Biochemist: The target is the chemotaxis protein CheW from a Bacillota bacterium, and the binder is a nanobody.
Target sequence: MLKQFVVFQLEDELYGIDIHQVMRIEKMLPLTRVPNAPSFVIGVCNLRGSVVPVIDLKKRLALPSRQDENAKIIIVNAGKQVVGMTIDATVDVSSIESDEIEPSPALVTGIDAQFIQGVAKISNRLLIILDMERVLTVDQFNVLENMD
Starting nanobody, our first reference: QVQLVESGGGSVQAGGSLRLSCAASGNPDDLQVMGWFRQGPGKEREGVASILLYVDHTYYTDSVKGRFTISQDNAKNTIYLQMNSLKPEDTAMYFCAGGGEYSTDPLNPGFMDYWGRGTQVTVSS

Structure prediction before any mutation:
Amino acid sequence: MLKQFVVFQLEDELYGIDIHQVMRIEKMLPLTRVPNAPSFVIGVCNLRGSVVPVIDLKKRLALPSRQDENAKIIIVNAGKQVVGMTIDATVDVSSIESDEIEPSPALVTGIDAQFIQGVAKISNRLLIILDMERVLTVDQFNVLENMD
Amino acid sequence: QVQLVESGGGSVQAGGSLRLSCAASGNPDDLQVMGWFRQGPGKEREGVASILLYVDHTYYTDSVKGRFTISQDNAKNTIYLQMNSLKPEDTAMYFCAGGGEYSTDPLNPGFMDYWGRGTQVTVSS
């Protein structure tokens, strides 16, 4: 089965999200801070009349995080949540056969395997495919779900 | 509100080339995808080429691969369709379209939110 992924960059590595989960890609939007939110929550934005929480994806994945004013926000819908995530750059859309997606060895990626759906090879580089439901589904998001 | 205005249509002999342009105005930042669609006499509207604007990824229907090229100029909020090696069967009204959300089938006209008025392309044998 051929699957399509939006490929983006965090630091020097390539990450992918199933294109069915991507709603929009935005330039950096004005964000309103949320008191007592988890540290990876940057704030909320008004996206076309809806309040959408925005997370620092590098912090969510325990990667070094640097604020970059040229960053973009990917708006995703994974299950019951619509969330924005900051990324360093968009790269491409890649089509990959589902049987070419392999389980991730945790030592290779440097991020917690619970967040990884699998890995694939594109253009001689490793693509880390994120499990967006695991990345977005935490008890800490219950407060943000009730804000819409 | 997004407005789409096509230009560049016309008549050409088979084997010739044309370049279509589509300028987006009003609220062009709402657009995530743009594309070209065509409708020939007695046929349904079909996708020709589309581009995911923020990723710069392109899609083409099989009958135009290698002959047509879609591209964009972000500074002008404009997309182009370079049509080379034109055939009489390419004769159609060509429409620019745009969508506000990503689509897994950006050549399907049902996923587009905004439409231009169209520009006629006629290829004579």
Every structure and outcome we discuss is a model's prediction; none has been measured in the lab. The first step joins two edits, Q32D in the binder's CDR1 and G100K in its CDR3. Is binding to the target diminished in the Q32D/G100K variant?

Structural biologist: Yes, it is predicted to be diminished, and by a large margin, so the reference stays as it is. In the reference, Q32 lies against the target's R24 and its side chain hydrogen-bonds to the backbone of the target's I25. G100 offers a backbone hydrogen bond to the same R24. With both edits in place, the model can't settle on a reliable arrangement for either residue. K100 brings a positive charge towards a positively charged arginine, which probably doesn't help, but the pair can't tell us which edit does the damage.

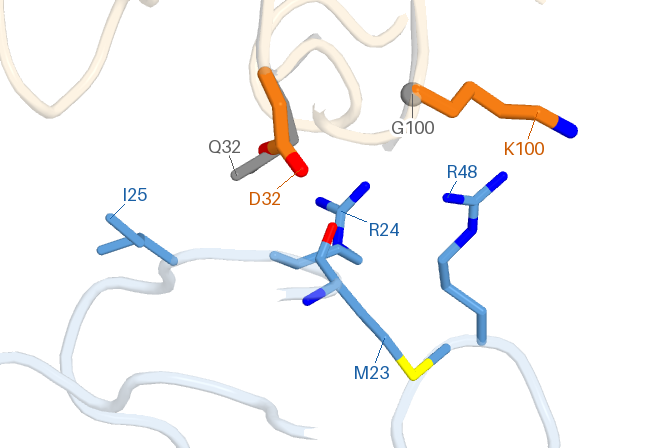
Q32D/G100K laid onto the earlier design's pose, with the old side chains in gray, the new ones in orange and the target's M23, R24, I25 and R48 in blue. Each close-up shows one of several predicted models, with close polar atoms joined by dashes; the text counts only contacts that most of the models share.

Biochemist: Next is a single edit in CDR2, H57Q. H57 hydrogen-bonds to the target's D92 and to the backbone of V93, and also rests against V93. Up, down, or flat: binding after H57Q?

Structural biologist: Down, and far down, according to the model. The reference is unchanged. Q57 is left with only a glancing touch on D92 and V93, where histidine had hydrogen bonds to both. Glutamine is polar too, so polarity alone doesn't seem to be enough here. My inference is that the aromatic ring of histidine matters, since glutamine has no ring to lay against V93.

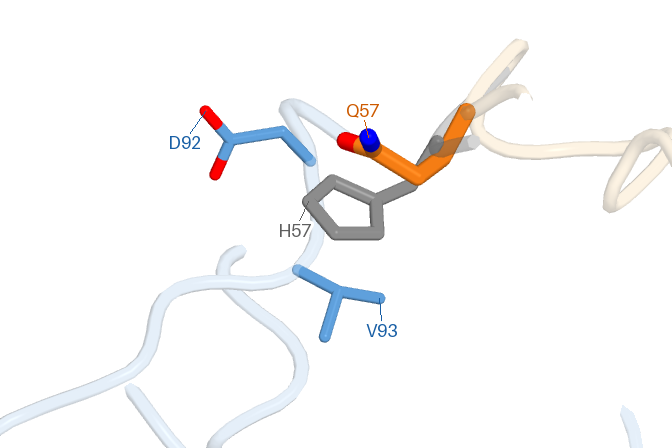
H57Q beside the target's D92 and V93.

Biochemist: Now a pair, Y54A in CDR2 and G100S in CDR3. Y54 sits on the target's I25 and makes a backbone hydrogen bond to T90; G100 makes its backbone bond to R24. Should Y54A/G100S go into the affinity-maturation round?

Structural biologist: Yes; it is predicted to boost binding, by a plain margin, and both edits are carried into the new reference. A54 keeps both of the contacts Y54 had, so the large ring seems dispensable. S100 keeps the backbone bond to R24 and adds a side-chain hydrogen bond to the target's R48. Elsewhere, the binder's D30 gains salt bridges with R24 and R48, and Y102 now also touches M23. The likely reason is better use of those two arginines by polar and acidic groups, but the edits came together, so neither can claim the gain.

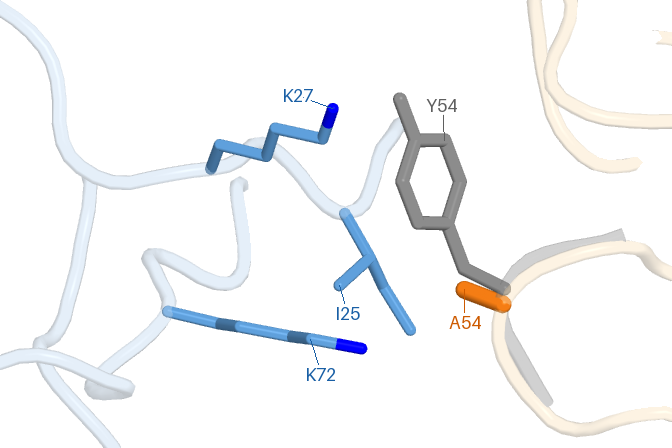
Y54A beside the target's I25, K27 and K72.

Biochemist: Starting from that reference, the next step is A54Q, at the position just changed, with T104R in CDR3. T104 sits against the target's I19 and H20. Is binding to the target diminished in the A54Q/T104R variant?

Structural biologist: No, it is predicted to be undiminished, but it isn't improved either, so the reference stays. Q54 keeps A54's contacts and adds a hydrogen bond to the target's K72. R104 still lies on H20 but lets go of I19. One contact gained and one lost may roughly cancel, though the pair doesn't let us weigh them separately.

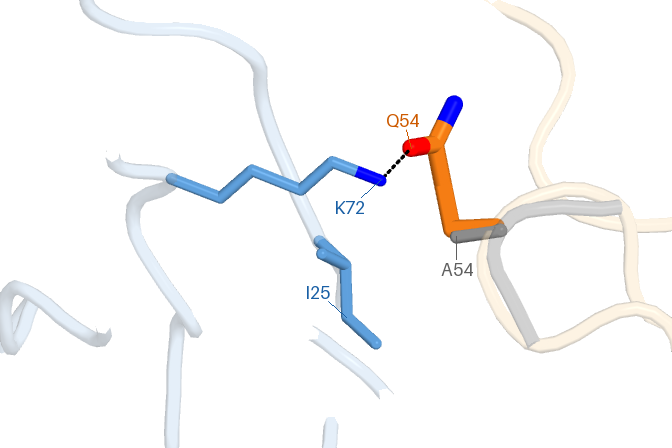
A54Q beside the target's I25 and K72.

Biochemist: Then V55N in CDR2 with S100I in CDR3. V55 rests on the target's T90 and D92, and S100 holds R24 through its backbone and R48 through its side chain. Up, down, or flat: binding after V55N/S100I?

Structural biologist: Down, by a large predicted margin, and neither edit is kept. The model no longer places N55 or I100 with any certainty. Isoleucine can't make the side-chain hydrogen bond that serine makes to R48, and asparagine swaps a greasy side chain for a polar one. Either change could plausibly hurt, and nothing here separates them.

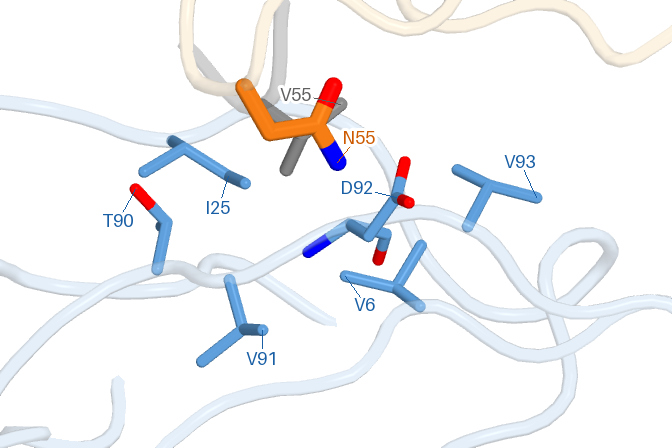
V55N laid onto the earlier design's pose, with the target's V6, I25, T90, V91, D92 and V93.

Biochemist: Back to CDR1 and CDR3 together: Q32I with S100E. Q32 still has its hydrogen bond to the backbone of I25 and its contact with R24. Should Q32I/S100E go into the affinity-maturation round?

Structural biologist: No; it is predicted to undermine binding severely, and the reference holds. Neither new residue gets a dependable position in the model. Isoleucine has no polar group in its side chain, so it can't replace the glutamine's bond to I25, and that is a reasonable suspect. Whether E100 contributes is open, since both edits changed at once.

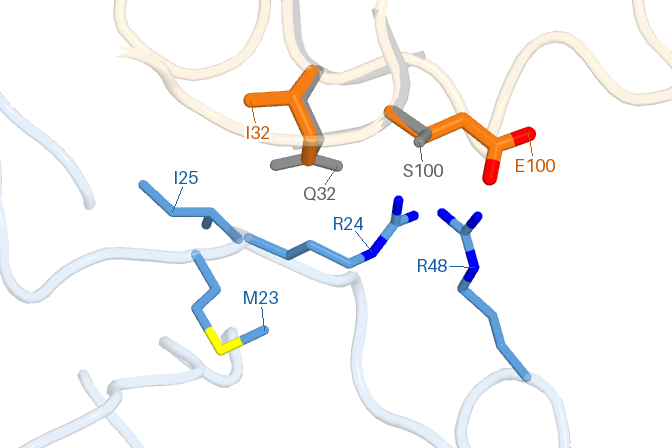
Q32I/S100E laid onto the earlier design's pose, with the target's M23, R24, I25 and R48.

Biochemist: A single edit in CDR3 now, Y102V. Y102 covers the target's I19, V22, M23 and I25, and pairs with M23 backbone to backbone. Is binding to the target diminished in the Y102V variant?

Structural biologist: No; it is predicted to be enhanced, by a plain margin, and Y102V joins the reference alongside Y54A and G100S. V102 keeps the backbone pairing with M23 and its hold on I19, V22 and M23. It trades the contact with I25 for one with R24. This edit stands alone, so the predicted gain belongs to it. A compact, greasy side chain probably suits this largely hydrophobic patch better than a bulky ring carrying a hydroxyl.

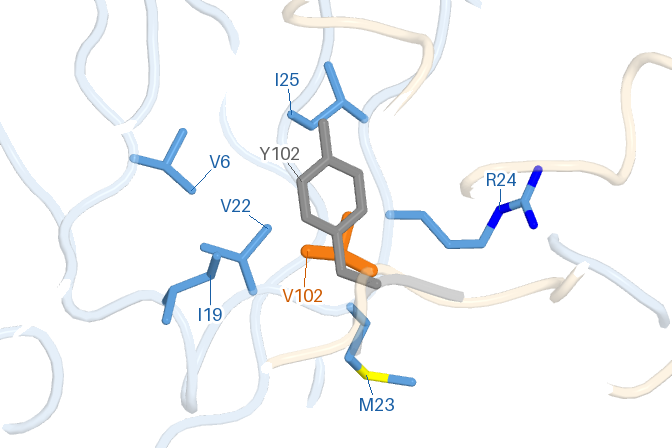
Y102V beside the target's V6, I19, V22, M23, R24 and I25.

Biochemist: With V102 in the reference, the next pair is S100E and T104N, both in CDR3. Up, down, or flat: binding after S100E/T104N?

Structural biologist: Flat, in the model's estimate, so the reference keeps S100 and T104. E100 retains the backbone bond to R24 and replaces serine's hydrogen bond to R48 with a salt bridge, as opposite charges allow. N104 gives up I19 but hydrogen-bonds to H20, and its backbone reaches the target's Q4. The binder's Y59 also settles on Q4. Against that, D30 loses its salt bridge with R24, A54 its backbone bond to T90, and V55 its contact with D92. Gains and losses may offset each other.

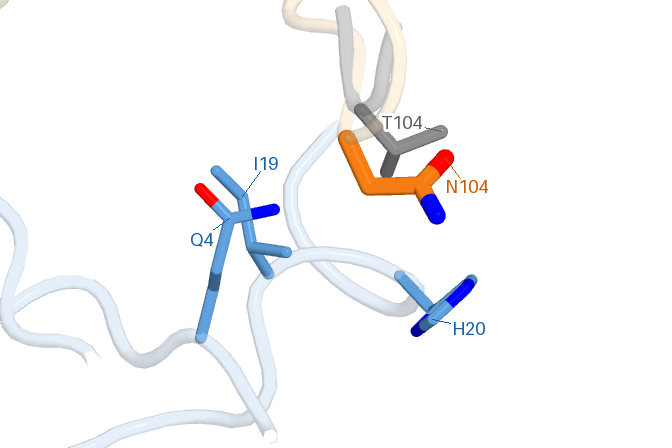
T104N beside the target's Q4, I19 and H20.

Biochemist: N108R comes next, further along CDR3, at a residue with no lasting contact with the target. Should N108R go into the affinity-maturation round?

Structural biologist: Optional; predicted binding seems unaffected, and the reference keeps N108. R108 finds no lasting contact with the target either. A side chain that stays clear of the target, even a long charged one, has little means of changing the interface directly.

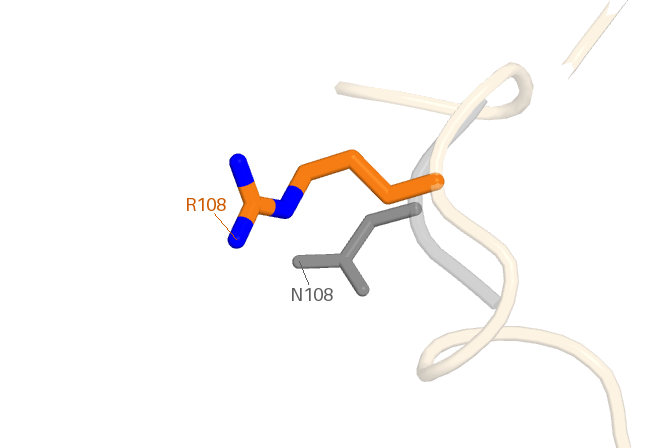
N108R, with no target residue close enough to be drawn.

Biochemist: Now T58P in CDR2, another residue without a steady target contact, together with S100E. Is binding to the target diminished in the T58P/S100E variant?

Structural biologist: No, the prediction is that it is undiminished, with no gain to justify a new reference. P58 stays out of contact, as T58 did. E100 again keeps its backbone bond to R24 and forms a salt bridge with R48. Meanwhile D30 loses its salt bridge with R24, and V102 loses its contact with that arginine. The new acid may simply be exchanging one charge contact for another.

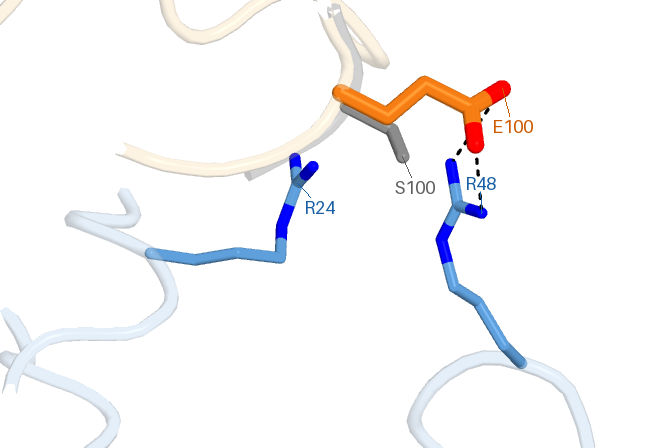
S100E beside the target's R24 and R48.

Biochemist: S100E appears once more, this time with L53I in CDR2. L53 has no steady contact with the target. Up, down, or flat: binding after L53I/S100E?

Structural biologist: Flat again, by prediction, and the reference stands. I53 is as remote from the target as L53. E100 forms its salt bridge with R48 and lies against it, while D30 once more gives up its salt bridge with R24. The same trade between acids would account for the level result.

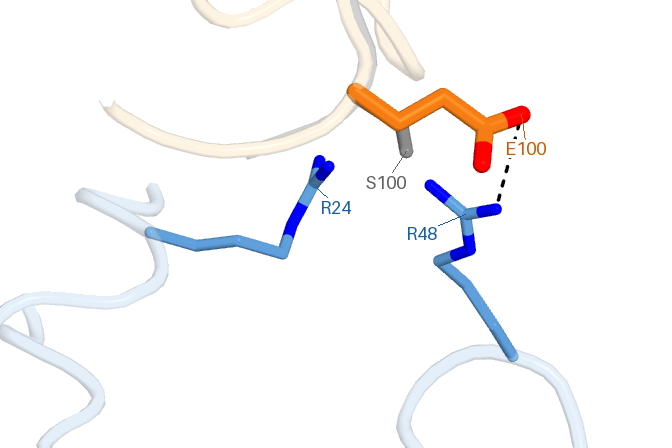
S100E beside the target's R24 and R48.

Biochemist: The following step pairs T104N with D105Q, neighbours in CDR3. T104 touches I19 and H20; D105 has no steady target contact. Should T104N/D105Q go into the affinity-maturation round?

Structural biologist: Optional; the model sees binding as essentially unaffected, and neither edit is adopted. N104 gains a hydrogen bond to H20 and loses I19, while Q105 makes no steady contact. V102 also drops its contact with R24. A polar bond in place of a greasy contact looks like an even exchange at this spot.

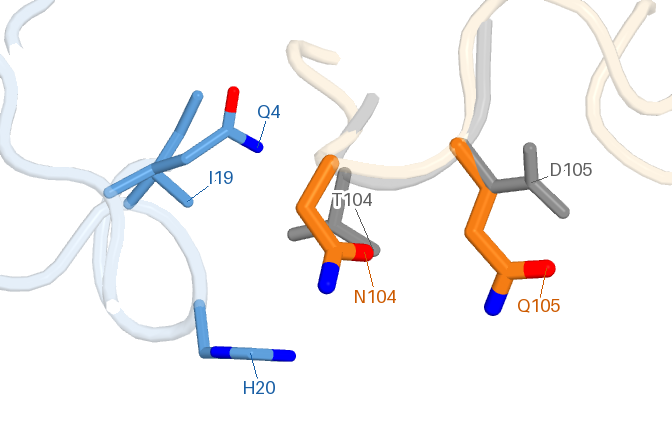
T104N/D105Q beside the target's Q4, I19 and H20.

Biochemist: Two aromatic-related edits now: Q32Y in CDR1 and Y59V in CDR2. Y59 hydrogen-bonds to the target's Q4 in the reference. Is binding to the target diminished in the Q32Y/Y59V variant?

Structural biologist: Yes, predicted to be strongly diminished, so Q32 and Y59 both stay. The model finds no trustworthy placement for Y32 or V59. Tyrosine is much bulkier than glutamine and may not fit where Q32 sits. Valine can't make a side-chain hydrogen bond to Q4, so it may share the blame.

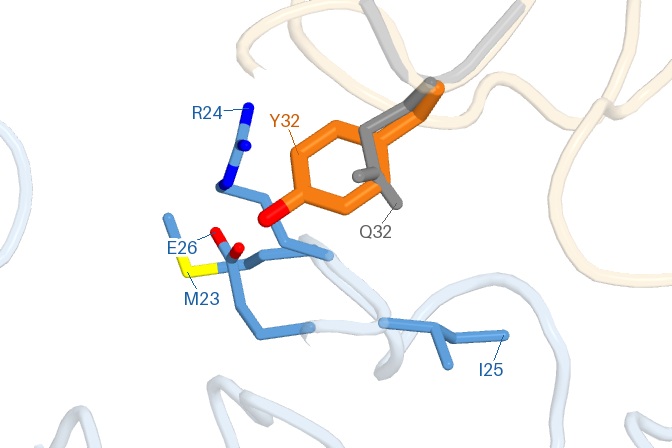
Q32Y laid onto the earlier design's pose, with the target's M23, R24, I25 and E26.

Biochemist: Q32Y returns with a different partner, E101R in CDR3. E101 lies against the target's M23. Up, down, or flat: binding after Q32Y/E101R?

Structural biologist: Down, with a large predicted loss, and the reference is untouched. Again, neither new residue is placed reliably. Q32Y is common to both failed pairs, which points towards it without proving it. R101 also reverses a charge close to the target's R24, another possible cost.

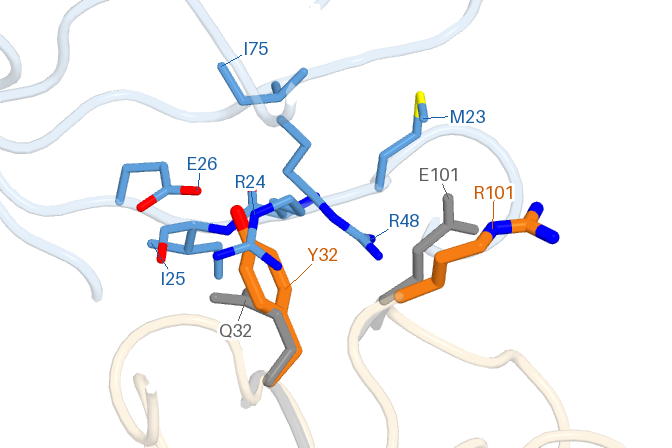
Q32Y/E101R laid onto the earlier design's pose, with the target's M23, R24, I25, E26, R48 and I75.

Biochemist: Then V33A in CDR1, at a residue with no steady target contact, with V102I in CDR3. Should V33A/V102I go into the affinity-maturation round?

Structural biologist: Optional; binding is predicted to be about the same, and the reference keeps both valines. I102 preserves the backbone pairing with M23 and the contacts with I19, V22 and M23, losing only R24. Isoleucine is greasy like valine, so it probably serves the same patch about as well. A33, like V33, stays clear of the target.

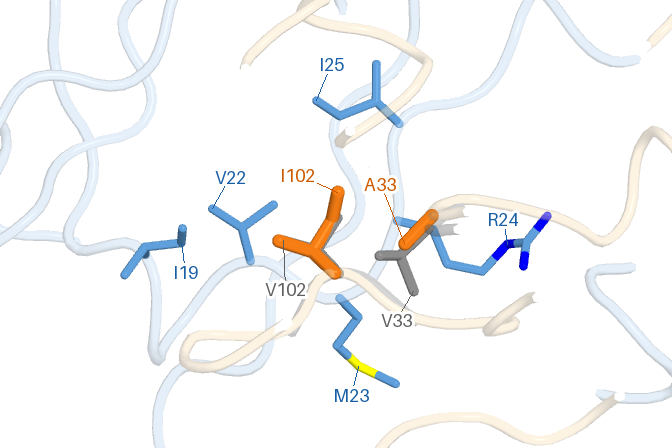
V102I/V33A beside the target's I19, V22, M23, R24 and I25.

Biochemist: Q32D now comes on its own, in the current reference. Is binding to the target diminished in the Q32D variant?

Structural biologist: Yes, diminished by a wide margin in the prediction, and the reference keeps Q32. With no second edit, the loss belongs to Q32D. The model can't place D32 dependably, so the glutamine's bond to the backbone of I25 and its contact with R24 can't be counted on. One might expect an acid to welcome R24, yet the charge doesn't rescue it. Aspartate is shorter and lacks the amide, which may be what this spot needs.

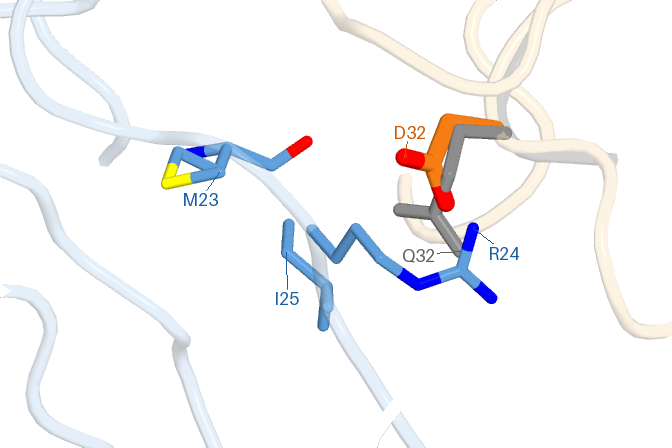
Q32D laid onto the earlier design's pose, with the target's M23, R24 and I25.

Biochemist: Q32E keeps the length of glutamine but swaps the amide for an acid. It comes with S103Y in CDR3, where S103 only grazes the target's I19. Up, down, or flat: binding after Q32E/S103Y?

Structural biologist: Down, and the predicted drop is large; neither edit goes forward. E32 and Y103 both lack a believable position. If E32 is at fault, length alone isn't enough and the neutral amide matters. But Y103 puts a bulky ring where a small serine was, so the blame can't be assigned.

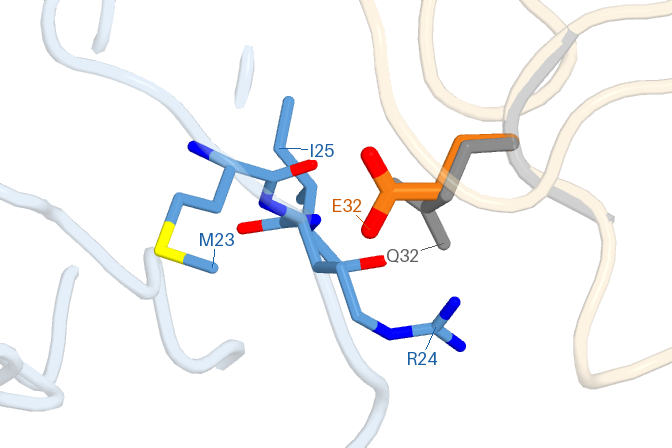
Q32E laid onto the earlier design's pose, with the target's M23, R24 and I25.

Biochemist: Next, V55I in CDR2 with S103D in CDR3. V55 rests on T90 and D92. Should V55I/S103D go into the affinity-maturation round?

Structural biologist: No; it is predicted to undermine binding badly, and the reference remains as it was. Yet I55 keeps both of V55's contacts, and D103 loses only a faint touch on I19. D30's salt bridge with R24, A54's backbone bond to T90 and V102's contact with R24 also disappear, but each of those went missing in variants predicted to hold level. The contacts don't explain a drop this large.

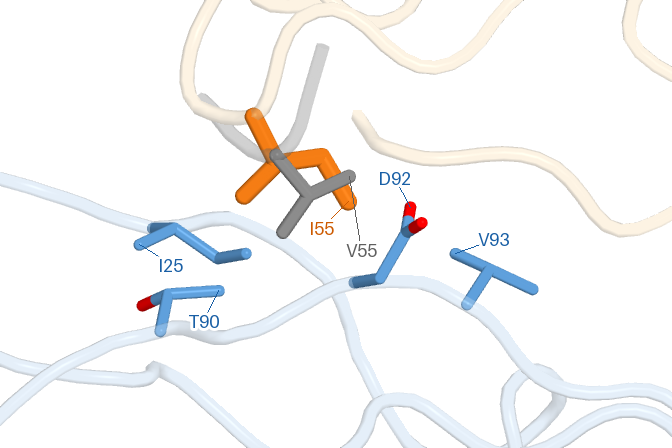
V55I beside the target's I25, T90, D92 and V93.

Biochemist: So which design comes out best overall?

Structural biologist: The reference carrying Y54A, G100S and Y102V, which is predicted to bind far better than the starting nanobody.
Final sequence: QVQLVESGGGSVQAGGSLRLSCAASGNPDDLQVMGWFRQGPGKEREGVASILLAVDHTYYTDSVKGRFTISQDNAKNTIYLQMNSLKPEDTAMYFCAGGSEVSTDPLNPGFMDYWGRGTQVTVSS

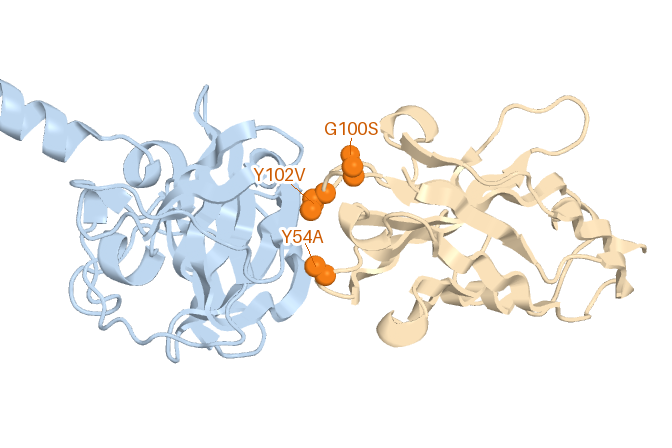
The whole final complex, with the target in pale blue, the binder in pale orange and the side chains that differ from the start as orange spheres.

Biochemist: What does this target want from a binder, then?

Structural biologist: The predictions favor a glutamine at 32 above all. D, E, I and Y all fail there, and D fails even alone, so a neutral amide that can reach the backbone of the target's I25 looks hard to replace. They also favor histidine at 57, facing D92 and V93; glutamine alone is a poor substitute.

At 102, the target's I19, V22 and M23 call for a compact greasy side chain. Valine beats tyrosine outright, and isoleucine holds level alongside V33A. At 100, near R24 and R48, serine or glutamate serves. Lysine and isoleucine appear only in failed pairs, so avoiding them is sensible but unproven.

Position 54 needs no large ring: alanine works, and glutamine is tolerated. Position 104 is forgiving, with threonine, asparagine and arginine predicted about equal in the pairs tried. I'd keep V55, Y59, E101 and S103, with some doubt, because their replacements were only tried in pairs that failed. D29 and D30 also meet R24, but no edit tests them.

Edits at 33, 53, 58, 105 and 108, away from the target, leave predicted binding level, so they offer little route to improvement. The main things to avoid are giving up the amide at 32 or the histidine at 57, and assuming that an extra salt bridge means tighter binding. E100 gains one with R48 in three level variants, and each time D30 loses its own with R24.